Editing a nanobody against a DUF433 domain-containing protein

The target is a DUF433 domain-containing protein from Bacteroidota: MVTDYIEQKPGVLGGKAVIKGTRIGVDLILEKIGAGESIEDLLKAYPFLSKEAILACISYGASLVRNEILIDVE

The starting nanobody, numbered sequentially rather than by an antibody scheme: EVQLQASGGGFVQPGGSLRLSCAASGYTSDIGFIGWFRQAPGKEREFVSAIDVDDPSTTYYADSVKGRFTISRDNSKNTVYLQMNSLRAEDTATYYCAPLGLGPAWKYRDSPDYWGQGTQVTVSS

Co-folded model of the target and the binder:
Amino acid sequence: MVTDYIEQKPGVLGGKAVIKGTRIGVDLILEKIGAGESIEDLLKAYPFLSKEAILACISYGASLVRNEILIDVE
Amino acid sequence: EVQLQASGGGFVQPGGSLRLSCAASGYTSDIGFIGWFRQAPGKEREFVSAIDVDDPSTTYYADSVKGRFTISRDNSKNTVYLQMNSLRAEDTATYYCAPLGLGPAWKYRDSPDYWGQGTQVTVSS
């Protein structure tokens, strides 16, 4: 489950969703994937993370998008 | 420009101990993590341990070294240490330290200067 890998704590990045036990934001992971970084590159950059944690970031984003409507932004 | 220099390697018998040092020159607060890596001849460089620069109690270890190696940091000297105990022949490698993450230094990860010369650890009976 996504909640096994992701947490929000008040003292960490202002309560922003992070990978559990780290200060690495879910938004950072999604931003890098969107910019073309592979899961393999992310694991090389953060060798203490797991593929499951990175996939959980993606699933977390999918759950947020399911409940939101994106509008055109210039 | 961030420069990380690993030192403290040497020859040691199985079961012995060594402490490696990673000293930073030009170190900045945006590095996030500092990691130790090692590379044996003919093998790929592999992760050993990492420490969160802003929270030194947050540490990570490869399974092969858990319980034997301890990473720590001296804030006053801007130095990260790797205490290696119960050394085995399989730990023989060149050890490197490097910044982790996709910060500014990541763009240099393919350069020999990113990894430096490293420090040789040889465990032999």

All structures and binding outcomes here are computational predictions, and none has been measured.

Variant 1. Problem: Is Gly101Val, in the binder's CDR3, predicted to hold the target more firmly than the parent sequence, the best design so far? Solution: No, less firmly. Valine adds a branched side chain and restricts a flexible backbone. Neither design is placed reliably on the target, so contacts cannot explain the loss.

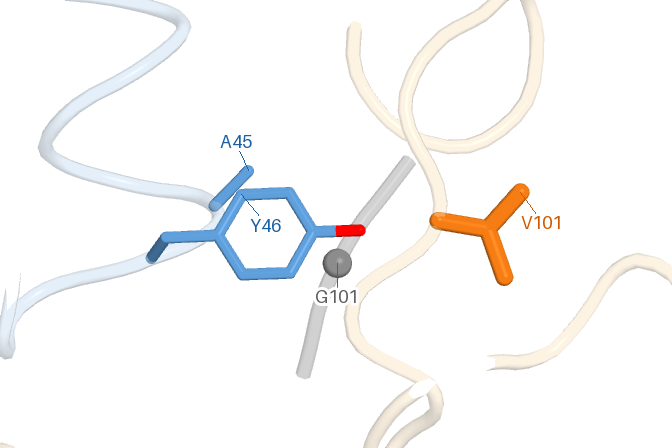
Gly101Val with target Ala45 and Tyr46; close-ups show the old side chain in gray, the new one in orange and target residues in blue. Only one of the repeated predictions is pictured each time, with dashes for its possible hydrogen bonds; only those that persist from model to model count as bonds in the text.

Variant 2. Problem: What's the verdict on Phe33Arg, in the binder's CDR1? Solution: Unfavourable, with weaker predicted binding. A hydrophobic ring gives way to a long, positively charged side chain. The binding position is uncertain before and after, so no particular contact can be blamed.

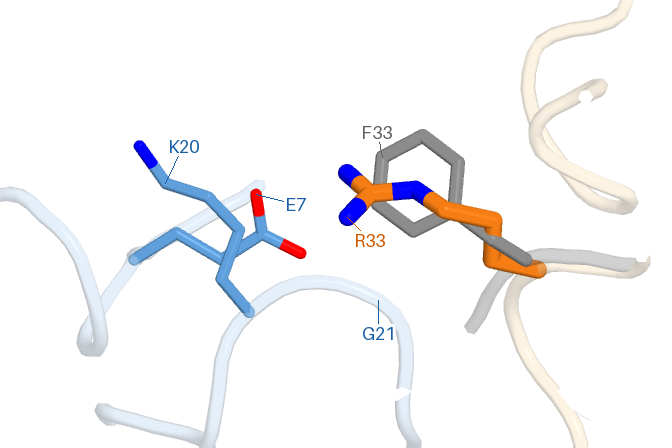
Phe33Arg with target Glu7, Lys20 and Gly21, the old binder overlaid on the new pose.

Variant 3. Problem: Leu102Gln, in the binder's CDR3, would impair recognition of the target. True? Solution: True, according to the prediction. Glutamine puts a polar amide in place of leucine's hydrocarbon tip. Losing hydrophobic surface may matter here, although neither model offers dependable contacts.

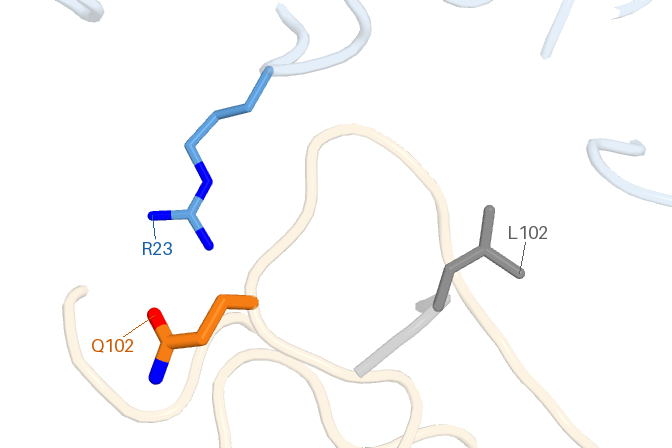
Leu102Gln with target Arg23, the old binder overlaid on the new pose.

Variant 4. Problem: How does Leu100Tyr, in the binder's CDR3, affect recognition of the target? Solution: Predicted recognition suffers. Tyrosine is larger and more rigid than leucine and carries a hydroxyl group. How the binder meets the target remains unresolved with either residue.

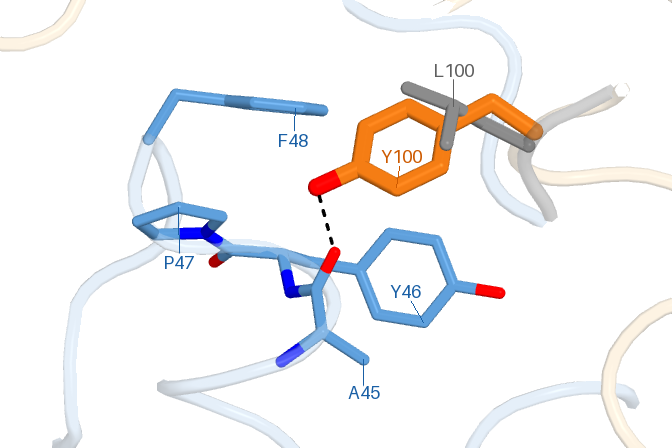
Leu100Tyr with target Ala45, Tyr46, Pro47 and Phe48, the old binder overlaid on the new pose.

Variant 5. Problem: Does Phe33Val leave the target bound more firmly than the parent sequence does? Solution: No, less firmly in the model. This binder position stays hydrophobic but loses its ring and much of its reach. With no trustworthy arrangement for either complex, the cause is open.

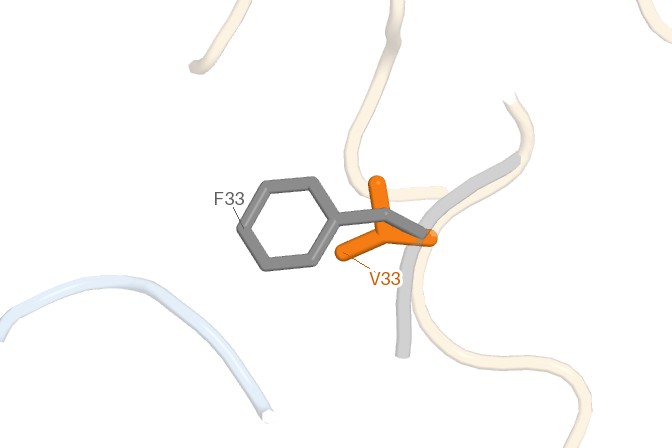
Phe33Val, the old binder overlaid on the new pose, with no target residue near enough to draw.

Variant 6. Problem: What's the verdict on Gly101Gln? Solution: Unfavourable, as computed binding weakens. Glutamine could offer hydrogen bonds, but it also needs room that glycine does not. Both models are too uncertain to show whether that room exists.

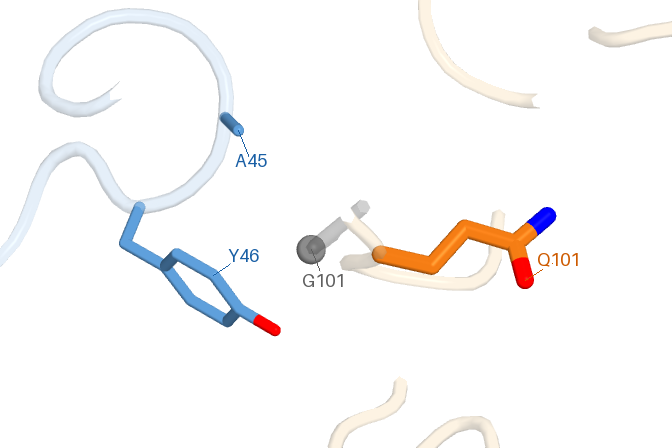
Gly101Gln with target Ala45 and Tyr46.

Variant 7. Problem: Gly101Lys would impair recognition of the target. True? Solution: True, recognition is expected to be impaired. Lysine brings length and a positive charge to the binder's loop. Reliable contacts are again lacking, but hydrophobic, polar and charged replacements have now all lost, which suggests that glycine's small size or flexibility matters.

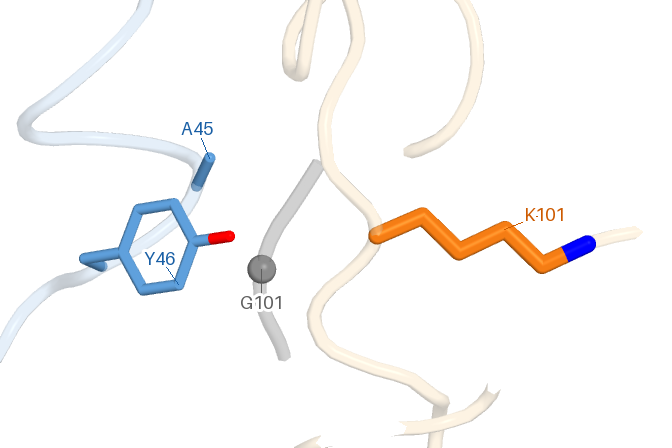
Gly101Lys with target Ala45 and Tyr46.

Variant 8. Problem: What effect does Ala50Ile, in the binder's CDR2, have on recognition? Solution: Recognition suffers in the prediction. A methyl group becomes a bulkier, branched side chain. Crowding is conceivable, but neither design settles convincingly enough on the target to show it.

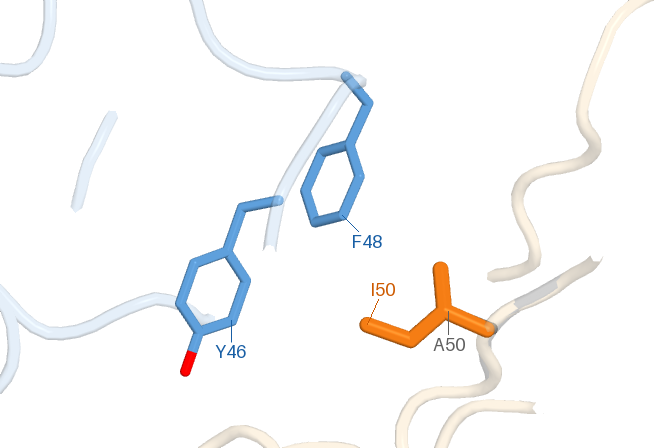
Ala50Ile with target Tyr46 and Phe48, the old binder overlaid on the new pose.

Variant 9. Problem: Is the target held more firmly with Leu100Trp than with the parent sequence? Solution: No, the predicted hold is weaker. Neither model gives contacts to rely on. Since tyrosine also loses here, this binder position may suit an aliphatic side chain better than a large ring.

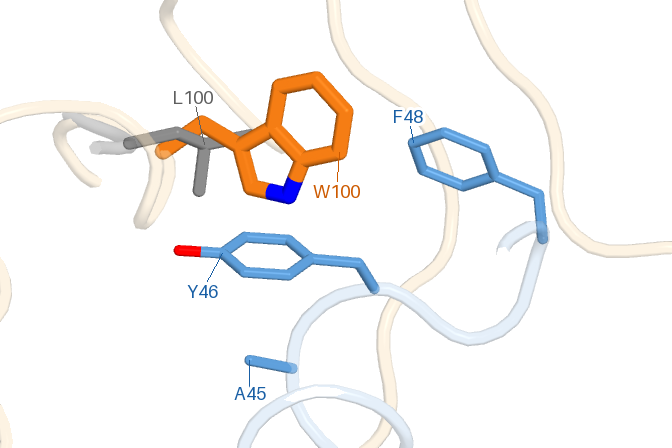
Leu100Trp with target Ala45, Tyr46 and Phe48, the old binder overlaid on the new pose.

Variant 10. Problem: What's the verdict on Trp106Glu, in the binder's CDR3? Solution: Unfavourable, with weaker modelled binding. A broad aromatic surface is exchanged for a smaller, negatively charged group. That could remove useful packing, though the binder's placement is doubtful in both cases.

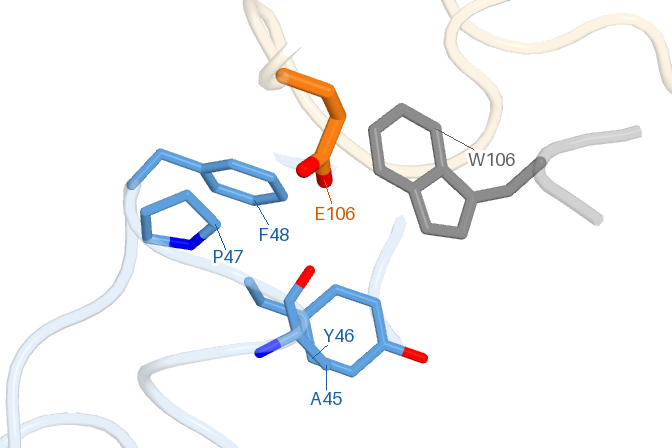
Trp106Glu with target Ala45, Tyr46, Pro47 and Phe48, the old binder overlaid on the new pose.

Variant 11. Problem: Gly101Asn would impair recognition of the target. True? Solution: True, as predicted recognition declines. Asparagine can often adopt backbone shapes otherwise typical of glycine, so its loss hints that side-chain bulk is part of the difficulty. There is no well-defined interface to check this against.

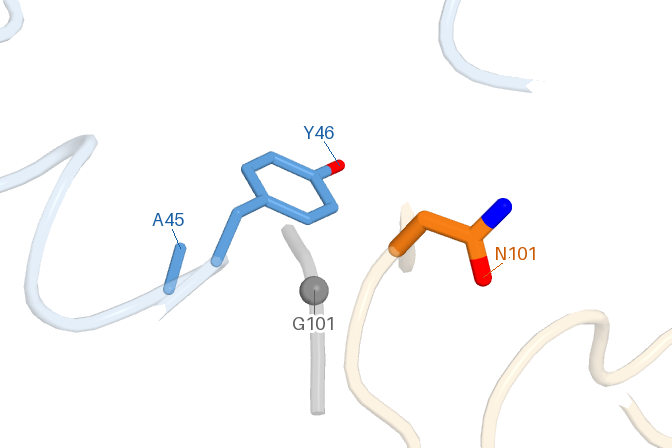
Gly101Asn with target Ala45 and Tyr46.

Variant 12. Problem: How does Leu102Pro change the binder's recognition of the target? Solution: Recognition is predicted to suffer. Proline stiffens the loop, removes a backbone hydrogen-bond donor and reaches less far than leucine. The uncertain models cannot separate these effects.

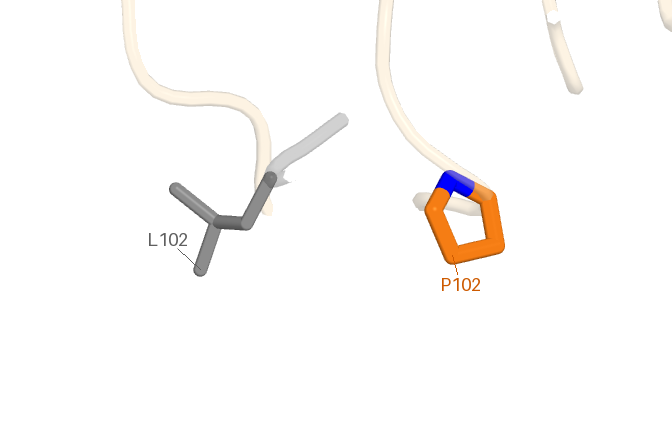
Leu102Pro, the old binder overlaid on the new pose, with no target residue near enough to draw.

Variant 13. Problem: Does Phe33Gln leave the target bound more firmly than the parent sequence does? Solution: Yes, more firmly in the prediction. With phenylalanine the binder has no reliable placement; with glutamine it gains one, and Gln33 rests against Phe48 in a target loop. Arginine and valine both lose here, so simply removing the ring is not enough. An uncharged, flexible side chain of medium length may fit best beside Phe48, although this contact alone does not explain why the whole complex settles. Phe33Gln joins the parent sequence.

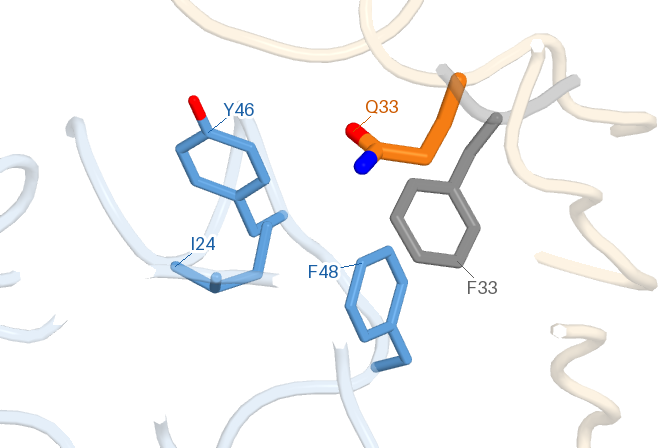
Phe33Gln with target Ile24, Tyr46 and Phe48.

Variant 14. Problem: What's the verdict on Gly101Arg, made in the parent sequence that now carries Gln33? Solution: Unfavourable, with weaker predicted binding. The binder's Gly101 forms a backbone-to-backbone hydrogen bond with Ala45, in a target helix. With arginine, the model no longer places the binder with confidence. Arginine has the same backbone groups, so its side chain probably obstructs this close approach or alters the loop's shape. That would fit every earlier replacement at this position, and glycine stays.

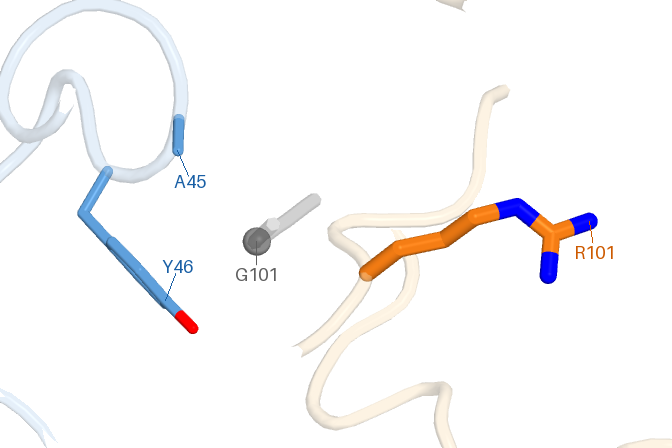
Gly101Arg with target Ala45 and Tyr46.

Variant 15. Problem: Thr58Tyr, in the binder's CDR2, would impair recognition of the target. True? Solution: Not true; predicted recognition improves greatly. Threonine touches only the target's Arg23, whereas tyrosine keeps that contact and extends along the same loop to Gly21 and Thr22. A flat ring can lie against exposed backbone and the long arginine side chain, so broader coverage of this loop probably accounts for the gain. Thr58Tyr is carried forward alongside Phe33Gln.

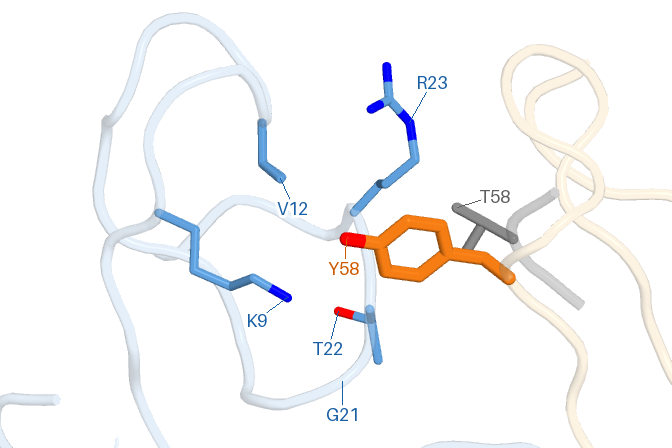
Thr58Tyr with target Lys9, Val12, Gly21, Thr22 and Arg23.

Variant 16. Problem: What effect does Leu102Phe have on how well the binder recognises the target? Solution: Predicted recognition improves. Leucine lies against the target's Lys32, Glu37 and Ala45. Phenylalanine retains these neighbours and also reaches Leu42 and Tyr46. The larger ring seems to fill a hydrophobic patch with charged edges more completely. This reading agrees with the losses for polar glutamine and short proline, though those edits were made in an earlier parent sequence. Leu102Phe is kept.

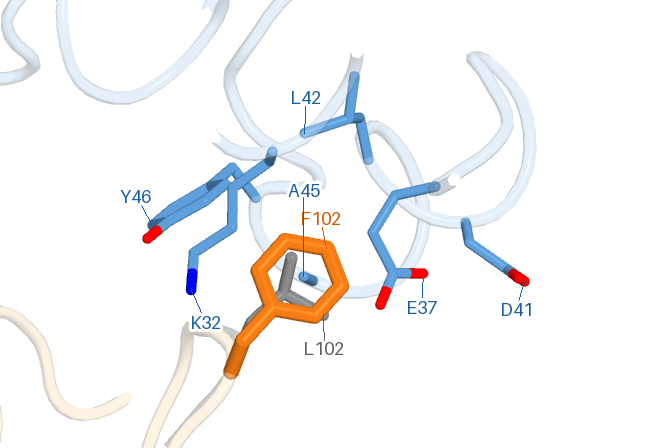
Leu102Phe with target Lys32, Glu37, Asp41, Leu42, Ala45 and Tyr46.

The best design overall combines Phe33Gln, Thr58Tyr and Leu102Phe. It is predicted to bind far better than the starting nanobody, and its interface is modelled with confidence.

Its sequence is: EVQLQASGGGFVQPGGSLRLSCAASGYTSDIGQIGWFRQAPGKEREFVSAIDVDDPSYTYYADSVKGRFTISRDNSKNTVYLQMNSLRAEDTATYYCAPLGFGPAWKYRDSPDYWGQGTQVTVSS

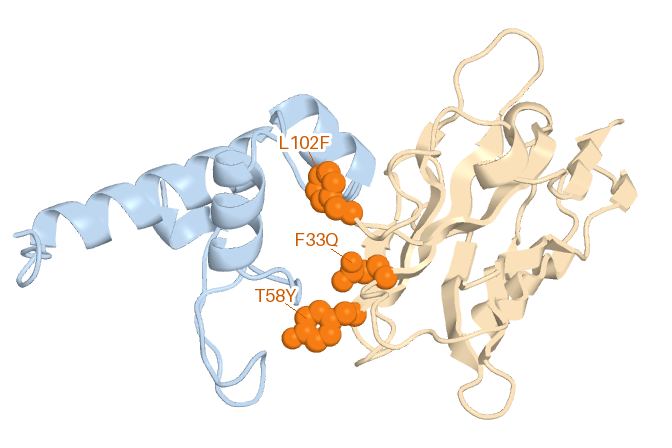
The whole final complex, with the target in pale blue, the binder in pale orange and side chains that differ from the start as orange spheres.

What does this target want from a binder? Around the target's Pro47 and Phe48, the predictions favour an uncharged, mostly hydrophobic surface. The binder's Gln33 and Tyr60 meet Phe48, Phe37 meets Pro47, and Phe47 and Leu100 touch both.

Along the target's helical surface, they favour glycine at binder position 101 for the backbone hydrogen bond to Ala45, and a hydrophobic ring at 102 that reaches Leu42 and Tyr46. The binder's Trp106 covers target Asp41, Lys44 and Ala45, while its Arg109 forms a salt bridge with Asp41.

At the target's Gly21 to Arg23 loop, tyrosine at binder position 58 gives the largest predicted gain. The binder's Asp52 forms a salt bridge with Arg23, Asp55 also lies against that arginine, and Tyr60 touches Thr22. These acidic residues, Arg109 and the framework aromatics are never edited, so their roles rest on the final model alone.

The predictions most consistently argue against replacing the binder's Gly101. They also disfavour arginine or valine at 33, isoleucine at 50, large rings at 100, glutamine or proline at 102, and glutamate at 106, although those comparisons involve uncertain complexes and deserve more caution.